Editing a minibinder against a Jeongeupia repeat protein

The target is the Tetratrico peptide repeat group 5 domain-containing protein from Jeongeupia.

Target sequence: MPAIPATLFAEIEALSDAGDALYEAGDYAQAIARYKAGYALVPAPKEEWEIGTSLLIAIGDTQFAAGDFARAVETLTAASFTPAGMGNPFVHLRLGQALFETGALDLAAESLQRIRGHGDDSIFDDEDPKYLAFLQSRTPN

Starting binder: ESEEIFYSSSEVRKRVEVLSPKRREKFLEAAGVTEEDLEDPSLYISASALFSAYVFLIFEFDDDD

Predicted structure:
Amino acid sequence: MPAIPATLFAEIEALSDAGDALYEAGDYAQAIARYKAGYALVPAPKEEWEIGTSLLIAIGDTQFAAGDFARAVETLTAASFTPAGMGNPFVHLRLGQALFETGALDLAAESLQRIRGHGDDSIFDDEDPKYLAFLQSRTPN
Amino acid sequence: ESEEIFYSSSEVRKRVEVLSPKRREKFLEAAGVTEEDLEDPSLYISASALFSAYVFLIFEFDDDD
């Protein structure tokens, strides 16, 4: 697979960095707009580029932070279907949390249980304790 | 995704149930899947088709309601 041209990659990174700054400022709508603009520049097939997956994760995480859990589910599901996102515990954590907040509890448990298949619950250490408690309520012993 | 990862009709049905009726309709249209297809337990849908349908919803379909 050919590399992304350096000038294009720098443009994508600049948009991602601009989104990060807006996220830190609490301007989630504008953060998402910048991440989406960056994603539009990722060459086809977009799902095969790590930076494409990173941008999907950033969009979904920002939607989650904004309380738009329905959109976060869509975006993080898309990220989970990419090679770089499929094995990413953070994707499954945030997707499971978003699903929980929408009330889709069976899917939420499924997603969170994929994290434990990687053998490390420490990813929950900085999260609202309700999510690990929920997961434990669904997992015998 | 160019790998041979597939999802059963029941797995897809569970995921589309969390979508609003309008977004469900547009998702299925984009994925090339009908409501009848989701009732067929022998049907499998590629991760690539599902990814493309989600990307359509995220970037090209804007339901502000």

Every structure and outcome here is predicted by computation, and none is measured.

The first mutant is E1M/Y7F/F51Y. Binder E1 has no lasting contact, Y7 rests on target F81, and binder F51 sits among target E47, L56, A78, F81 and T82. Is this mutant likely to harm binding?

Prediction: Yes, likely harmful. Binder M1 makes a backbone hydrogen bond to target E48, and binder F7 keeps the old ring's contact. Binder Y51 hydrogen-bonds to target Y39 but leaves L56. Burying a hydroxyl may cost more than the bond repays, though the edits cannot be separated. The starting design remains the running best.

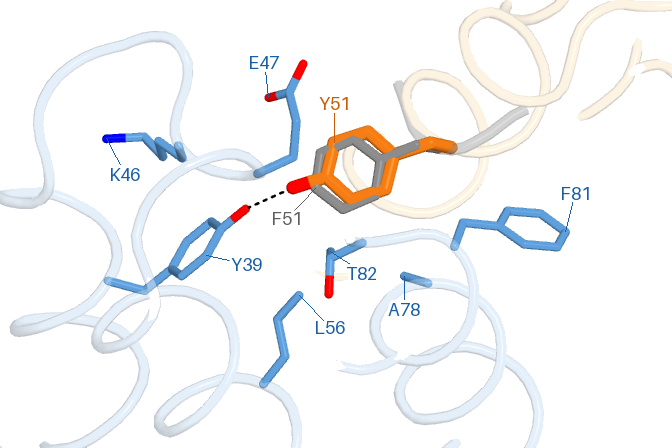
Binder F51Y near target Y39, L56 and F81, with the old side chain gray, the new one orange and target residues blue. Throughout, dashed lines are the polar contacts of just the one model drawn; the discussion ignores those that don't recur across predictions.

On the binder's fourth helix, Y54 lies across target E74, T77, A78 and F81. Binder L57 grazes target E74, and binder F59 meets target K36, Y39, L56 and I59. Would you expect Y54K/L57Q/F59M to enhance affinity, reduce it or leave it unchanged?

Prediction: Strongly affinity-reducing. The mutant cannot be placed reliably on the target and is dropped. Losing two aromatic rings probably removes much of the helix's packing surface.

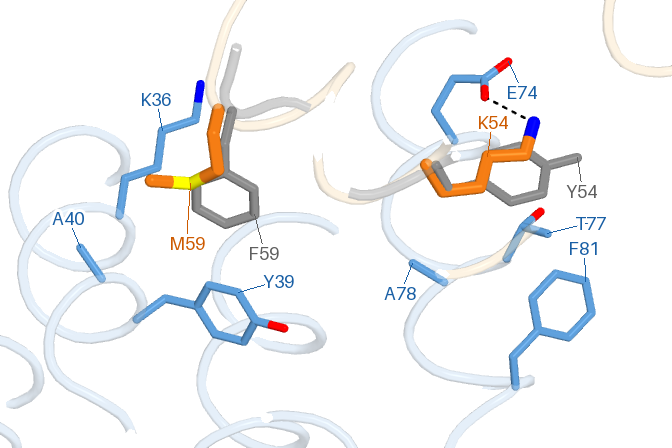
Binder F59M and Y54K near target K36, Y39, E74 and F81.

Binder R15, on the first helix, leans on target L107 and forms a salt bridge with E110. Binder L50, on the fourth, touches target F81. True or false: R15Q/L50F is expected to outperform the running best?

Prediction: False, it would underperform. Binder F50 keeps its partner, but Q15 only brushes target T77 and L107. Neutral glutamine cannot form the salt bridge, which may contribute. Neither edit is kept.

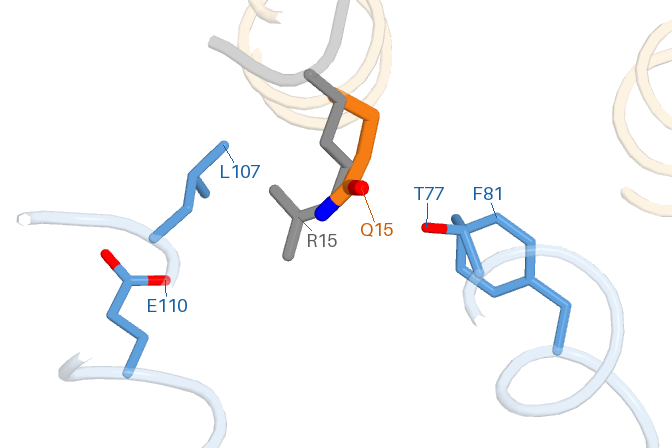
Binder R15Q near target T77, L107 and E110.

Next comes R23T/F51Q/I58M/F59G. Binder R23, on the second helix, pairs with target E74 beside the like-charged R71. Binder I58 touches target E74 and T75, with a backbone hydrogen bond to K36, while binder F51 and F59 both reach target L56. Can these edits be regarded as beneficial?

Prediction: No, they are severely detrimental. No dependable bound arrangement emerges, and the running best stands. The likely trouble is the loss of two hydrophobic rings, and glycine may also loosen the helix.

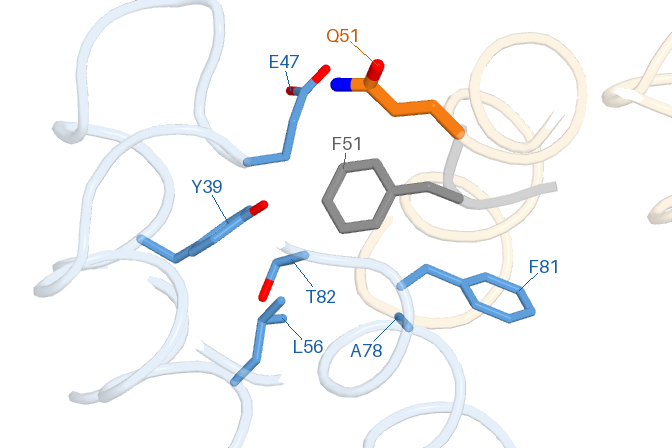
Binder F51Q, overlaid on the earlier design's pose, near target E47, L56, A78 and F81.

Binder K14 lies against target L107 from the first helix, and binder L57 skims target E74. Should K14P/L57F be expected to bind less or more avidly than the running best?

Prediction: Less avidly. Both new residues touch the old partners, but binder F51 loses target F81, and binder F59 loses target L56 and I59. Proline may distort its helix, or the added ring may nudge the fourth helix away. Both edits are discarded.

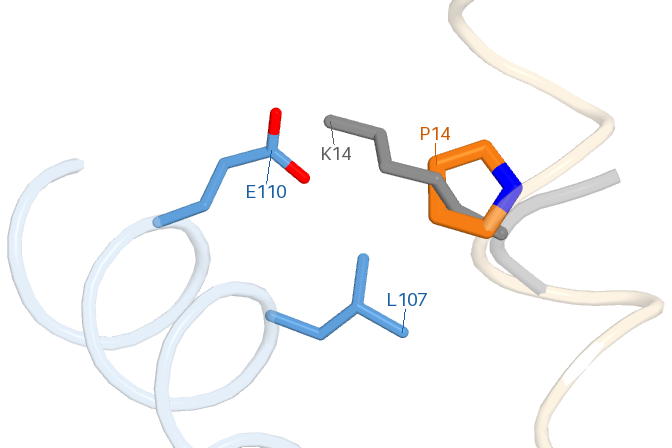
Binder K14P near target L107 and E110.

Binder loop residues I5 and L19 touch target M86 and E74 respectively. Binder K14 meets target L107, and binder Y54 spans target E74, T77, A78 and F81. I need a binder at least as good as the running best. Does I5W/K14F/L19N/Y54N clear that bar?

Prediction: No, it falls far short and is set aside. Binder W5 and F14 keep their partners, but N19 makes only faint contact and R15 loses its salt bridge. Binder N54 covers just target T77 and A78. Small, polar asparagine seems a poor substitute for a broad ring.

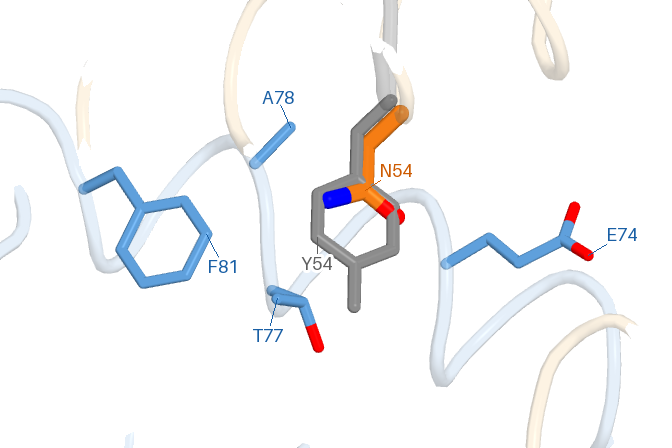
Binder Y54N near target E74, T77, A78 and F81.

Near the binder's N terminus, I5 and the strand residue Y7 cover target M86 and F81. Binder L57 sits at the edge of target E74. Is I5M/Y7H/L57E likely to harm binding?

Prediction: Yes, likely very harmful. The model finds no convincing placement, so nothing carries forward. The new glutamate may be repelled by target E74, and histidine offers target F81 a smaller, more polar ring.

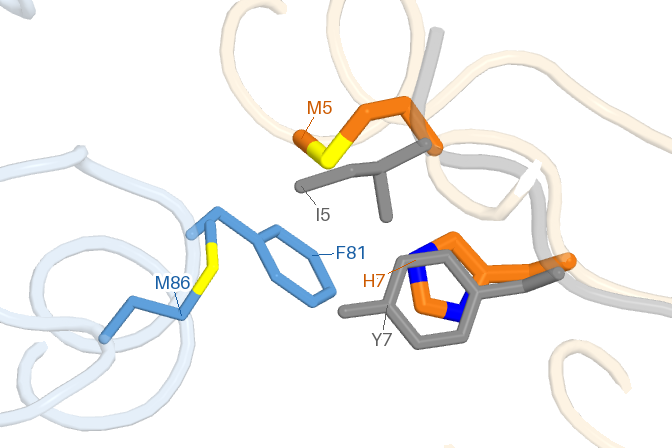
Binder I5M and Y7H near target F81 and M86.

Binder R15 engages target L107 and E110, while binder I58 fits against target E74 and T75. How would you categorise the expected effect of R15F/I58F: affinity-enhancing, affinity-reducing or neutral?

Prediction: Sharply affinity-reducing. The binder shifts, with its F15 on target T77, A78 and F81 and its F58 on target K36, Y39 and I59. Binder I5 and K14 lose their former partners. The rings may be too bulky for the original arrangement, and neither is kept.

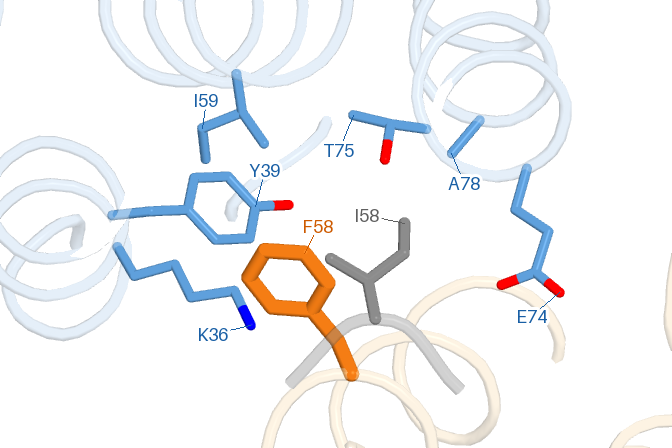
Binder I58F near target K36, Y39, I59, E74 and T75.

Binder R23 sits between the positive R71 and negative E74 of the target, and binder L57 just reaches the latter. True or false: R23D/L57S is expected to outperform the running best?

Prediction: False, it would underperform badly. Binder D23 forms a salt bridge with target R71 but now faces a like charge in E74. Binder S57 has no stable contact, and R15 loses target L107 and E110. Reversing the charge appears to trade one repulsion for another. The running best is unchanged.

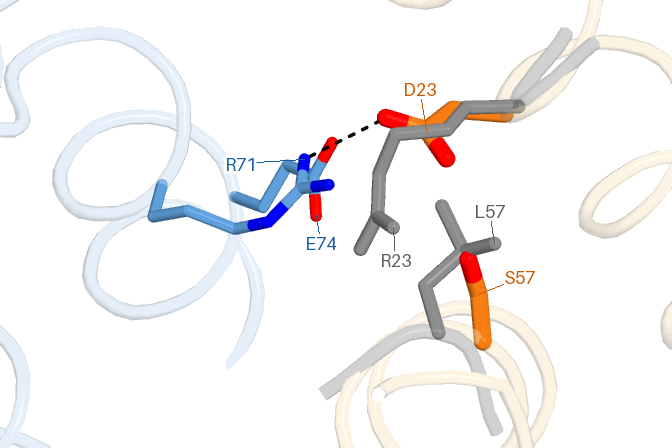
Binder R23D and L57S near target R71 and E74.

Now consider R15L/V18T/F51A/I58V. Binder R15 contacts target L107 and E110, and binder V18 lightly meets target V73, L99, A104 and L107. Binder F51 fills the space around target A78, and binder I58 meets target E74 and T75. Can these edits be regarded as beneficial?

Prediction: No, together they are detrimental, and the mutant is dropped. Binder L15 moves onto target F81, binder V58 preserves the old contacts, and T18 and A51 touch only lightly. Binder A47 gains target F81, and binder V55 gains target Y39 and L56. Polar threonine may suit its hydrophobic surroundings poorly, but the contacts single out no cause.

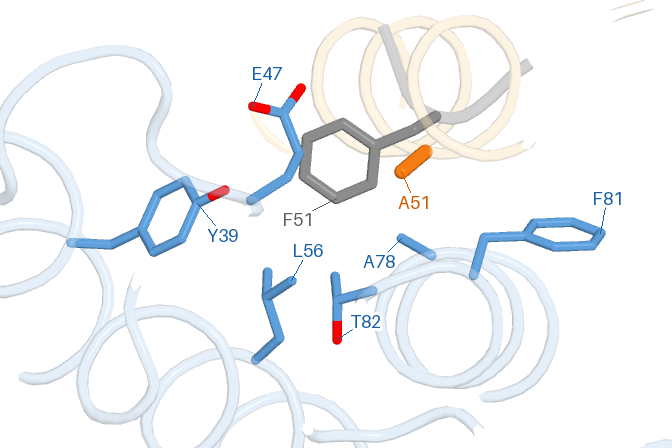
Binder F51A near target E47, L56, A78 and F81.

Binder R15 and R23 form salt bridges with target E110 and E74. Binder L19 also touches target E74, and binder A47 grazes target F81. Would you expect R15D/L19Y/R23D/A47E to bind less or more avidly than the running best?

Prediction: Much less avidly. Binder D15, Y19 and E47 hold no steady contacts, and D23 sits near the like charge of target E74. Acids are probably unwelcome opposite these glutamates. The starting design stays.

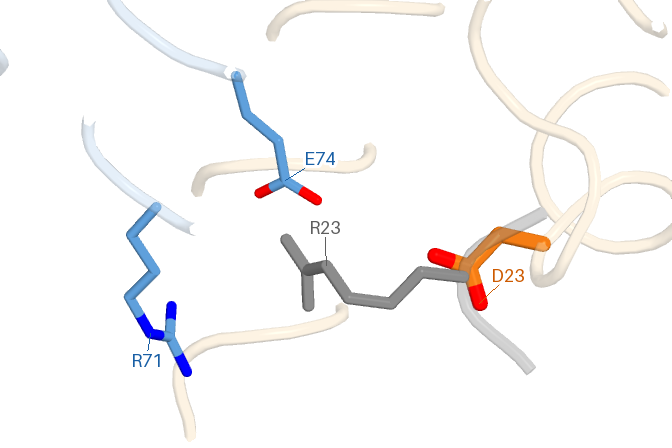
Binder R23D near target R71 and E74.

Binder S8, on the first strand, makes no lasting contact, whereas F51 touches target E47, L56, A78, F81 and T82. I want at least to match the running best. Does S8P/F51A clear that bar?

Prediction: Yes, and surpasses it, becoming the running best. Binder P8 stays off the target and A51 makes only light contact. However, binder R15 and A47 gain target F81, and binder S48 gains target E47. Binder K14 and F59 lose target L107 and L56 respectively. Removing the ring may let its neighbours settle closer, and proline may stiffen the backbone. Either edit could be responsible.

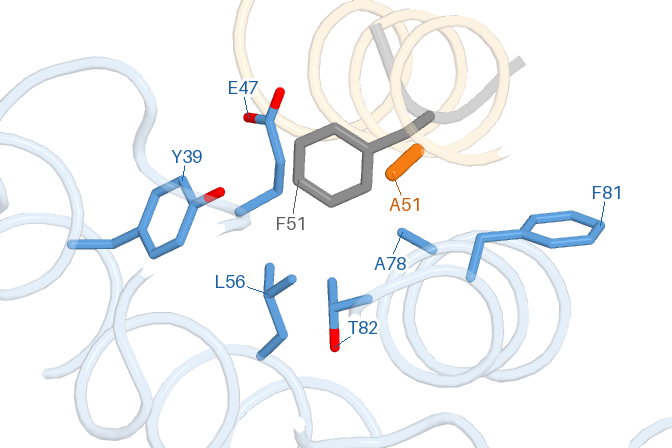
Binder F51A near target E47, A78, F81 and T82.

In this design, binder R15 rests on target F81, and binder S52 brushes target E47. Binder I58 contacts target K36, R71, E74 and T75, while binder D62, in the tail, has no regular partner. Is R15L/S52N/I58V/D62P likely to harm binding?

Prediction: No, likely beneficial, and all four edits carry forward. Binder L15 and N52 keep the old contacts, V58 keeps all but target R71, and binder P62 grazes target K36 and R71. Binder A51 settles onto target A78. Leucine plausibly suits the nonpolar face of target F81, and proline may steady the tail. The running best now holds every edit of R15L/V18T/F51A/I58V except V18T, which casts suspicion on that threonine, although other positions differ too.

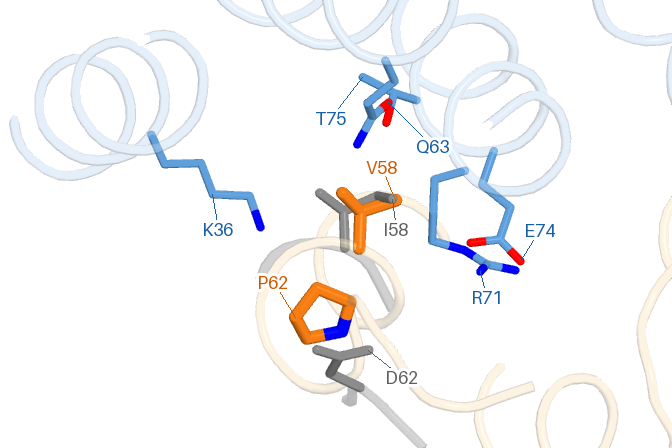
Binder I58V and D62P near target K36, R71, E74 and T75.

Binder Y54 still covers target E74, T77, A78 and F81. Binder F59 meets target K36, Y39 and I59, and binder P62 skims target K36 and R71. Would you class Y54F/F59M/P62S as likely to enhance affinity, reduce it or make no difference?

Prediction: Affinity-reducing. Binder F54 keeps the tyrosine's partners, but M59 no longer reaches target I59 and binder S62 loses contact. Thinner packing at binder position 59 and a looser tail are plausible causes. The running best holds.

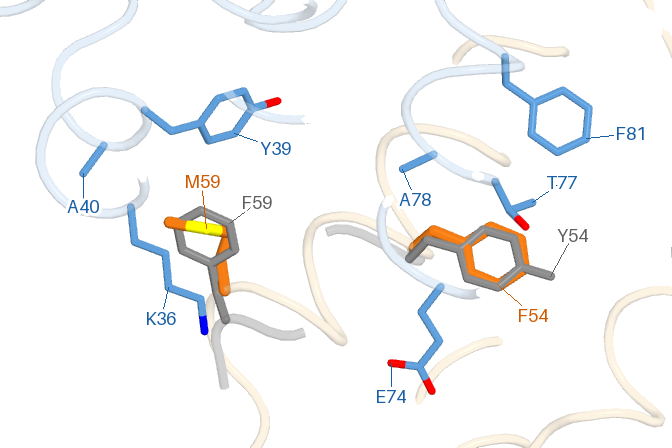
Binder Y54F and F59M near target K36, Y39, E74 and F81.

The mutant A51Q/Y54F/V55W/P62A revisits binder Y54 and P62, whose contacts are as just described. It also changes binder A51, on target A78, and binder V55, on target Y39 and L56. Can it be regarded as beneficial?

Prediction: No, it is highly detrimental and is not kept. Binder Q51 touches target E47 and hydrogen-bonds to the backbone of A78. Binder F54 keeps its contacts, A62 has none, and W55 loses target L56. Binder A47 and S48 lose their packing too, suggesting that tryptophan props the helix away.

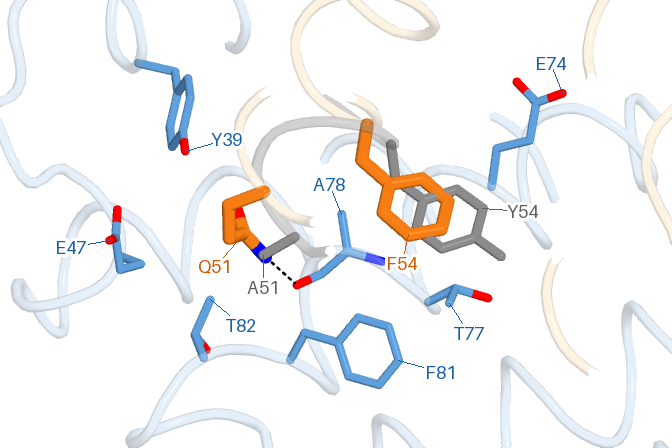
Binder Y54F and A51Q near target E47, E74, A78 and F81.

Binder L15 lies on target F81, and binder V55 tucks against target Y39 and L56. Is L15F/V55F expected to bind less or more avidly than the running best?

Prediction: Far less avidly. Binder F15 and F55 merely graze target F81 and Y39. Although binder F59 regains target L56, binder A47, S48 and A51 all lose packing. Larger side chains again seem to obstruct a close fit, and both edits are dropped.

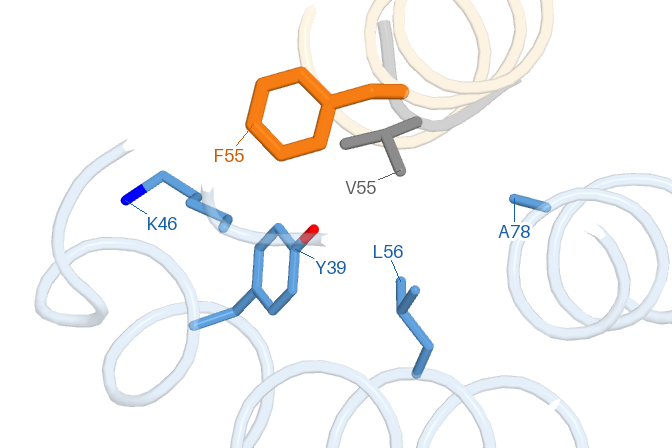
Binder V55F near target Y39, K46, L56 and A78.

Binder V18 only just reaches target A104 and L107. Binder A51 sits on target A78, and binder D64 brushes target R71 from the tail. If I need a binder no worse than the running best, does V18I/A51M/D64E qualify?

Prediction: Yes, it surpasses the running best and replaces it. Binder I18 presses against target L107, binder M51 reaches target E47, A78 and T82, and binder E64 makes a backbone hydrogen bond to target R71. Isoleucine may close a small gap, and flexible methionine may fill space without the crowding of a ring. The credit is not separable among the three.

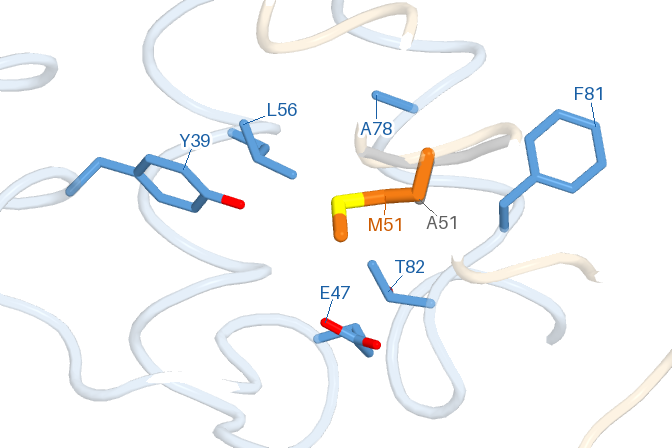
Binder A51M near target E47, A78 and T82.

The overall best is S8P/R15L/V18I/F51M/S52N/I58V/D62P/D64E, predicted to bind far better than the start, with a confidently modelled interface.

Final binder: ESEEIFYPSSEVRKLVEILSPKRREKFLEAAGVTEEDLEDPSLYISASALMNAYVFLVFEFPDED

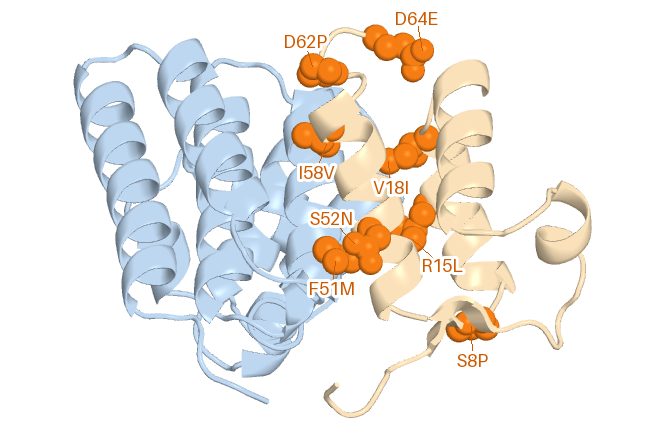
The final complex, with the target pale blue, the binder pale orange and side chains that differ from the start as orange spheres.

The predictions favor a binder whose fourth helix lies close against the target. That means aromatic rings at binder 54, over target E74, T77, A78 and F81, and at binder 59, against target K36, Y39 and I59. Compact valines suit binder 55 and 58, and flexible, nonpolar methionine suits 51, where alanine is also tolerated. Binder Y7, L15, A47 and L50 surround target F81, while hydrophobic binder I5 and I18 cover target M86 and L107. At the edges, positive binder K14 and R23 pair with target E110 and E74.

The predictions disfavor bulky rings at binder 15, 55 and 58, losing the rings at 54 and 59, polar residues at 51, proline within the first helix, and new acids facing target E74 or E110. Since every mutant combines edits, these preferences are inferences from patterns across the designs.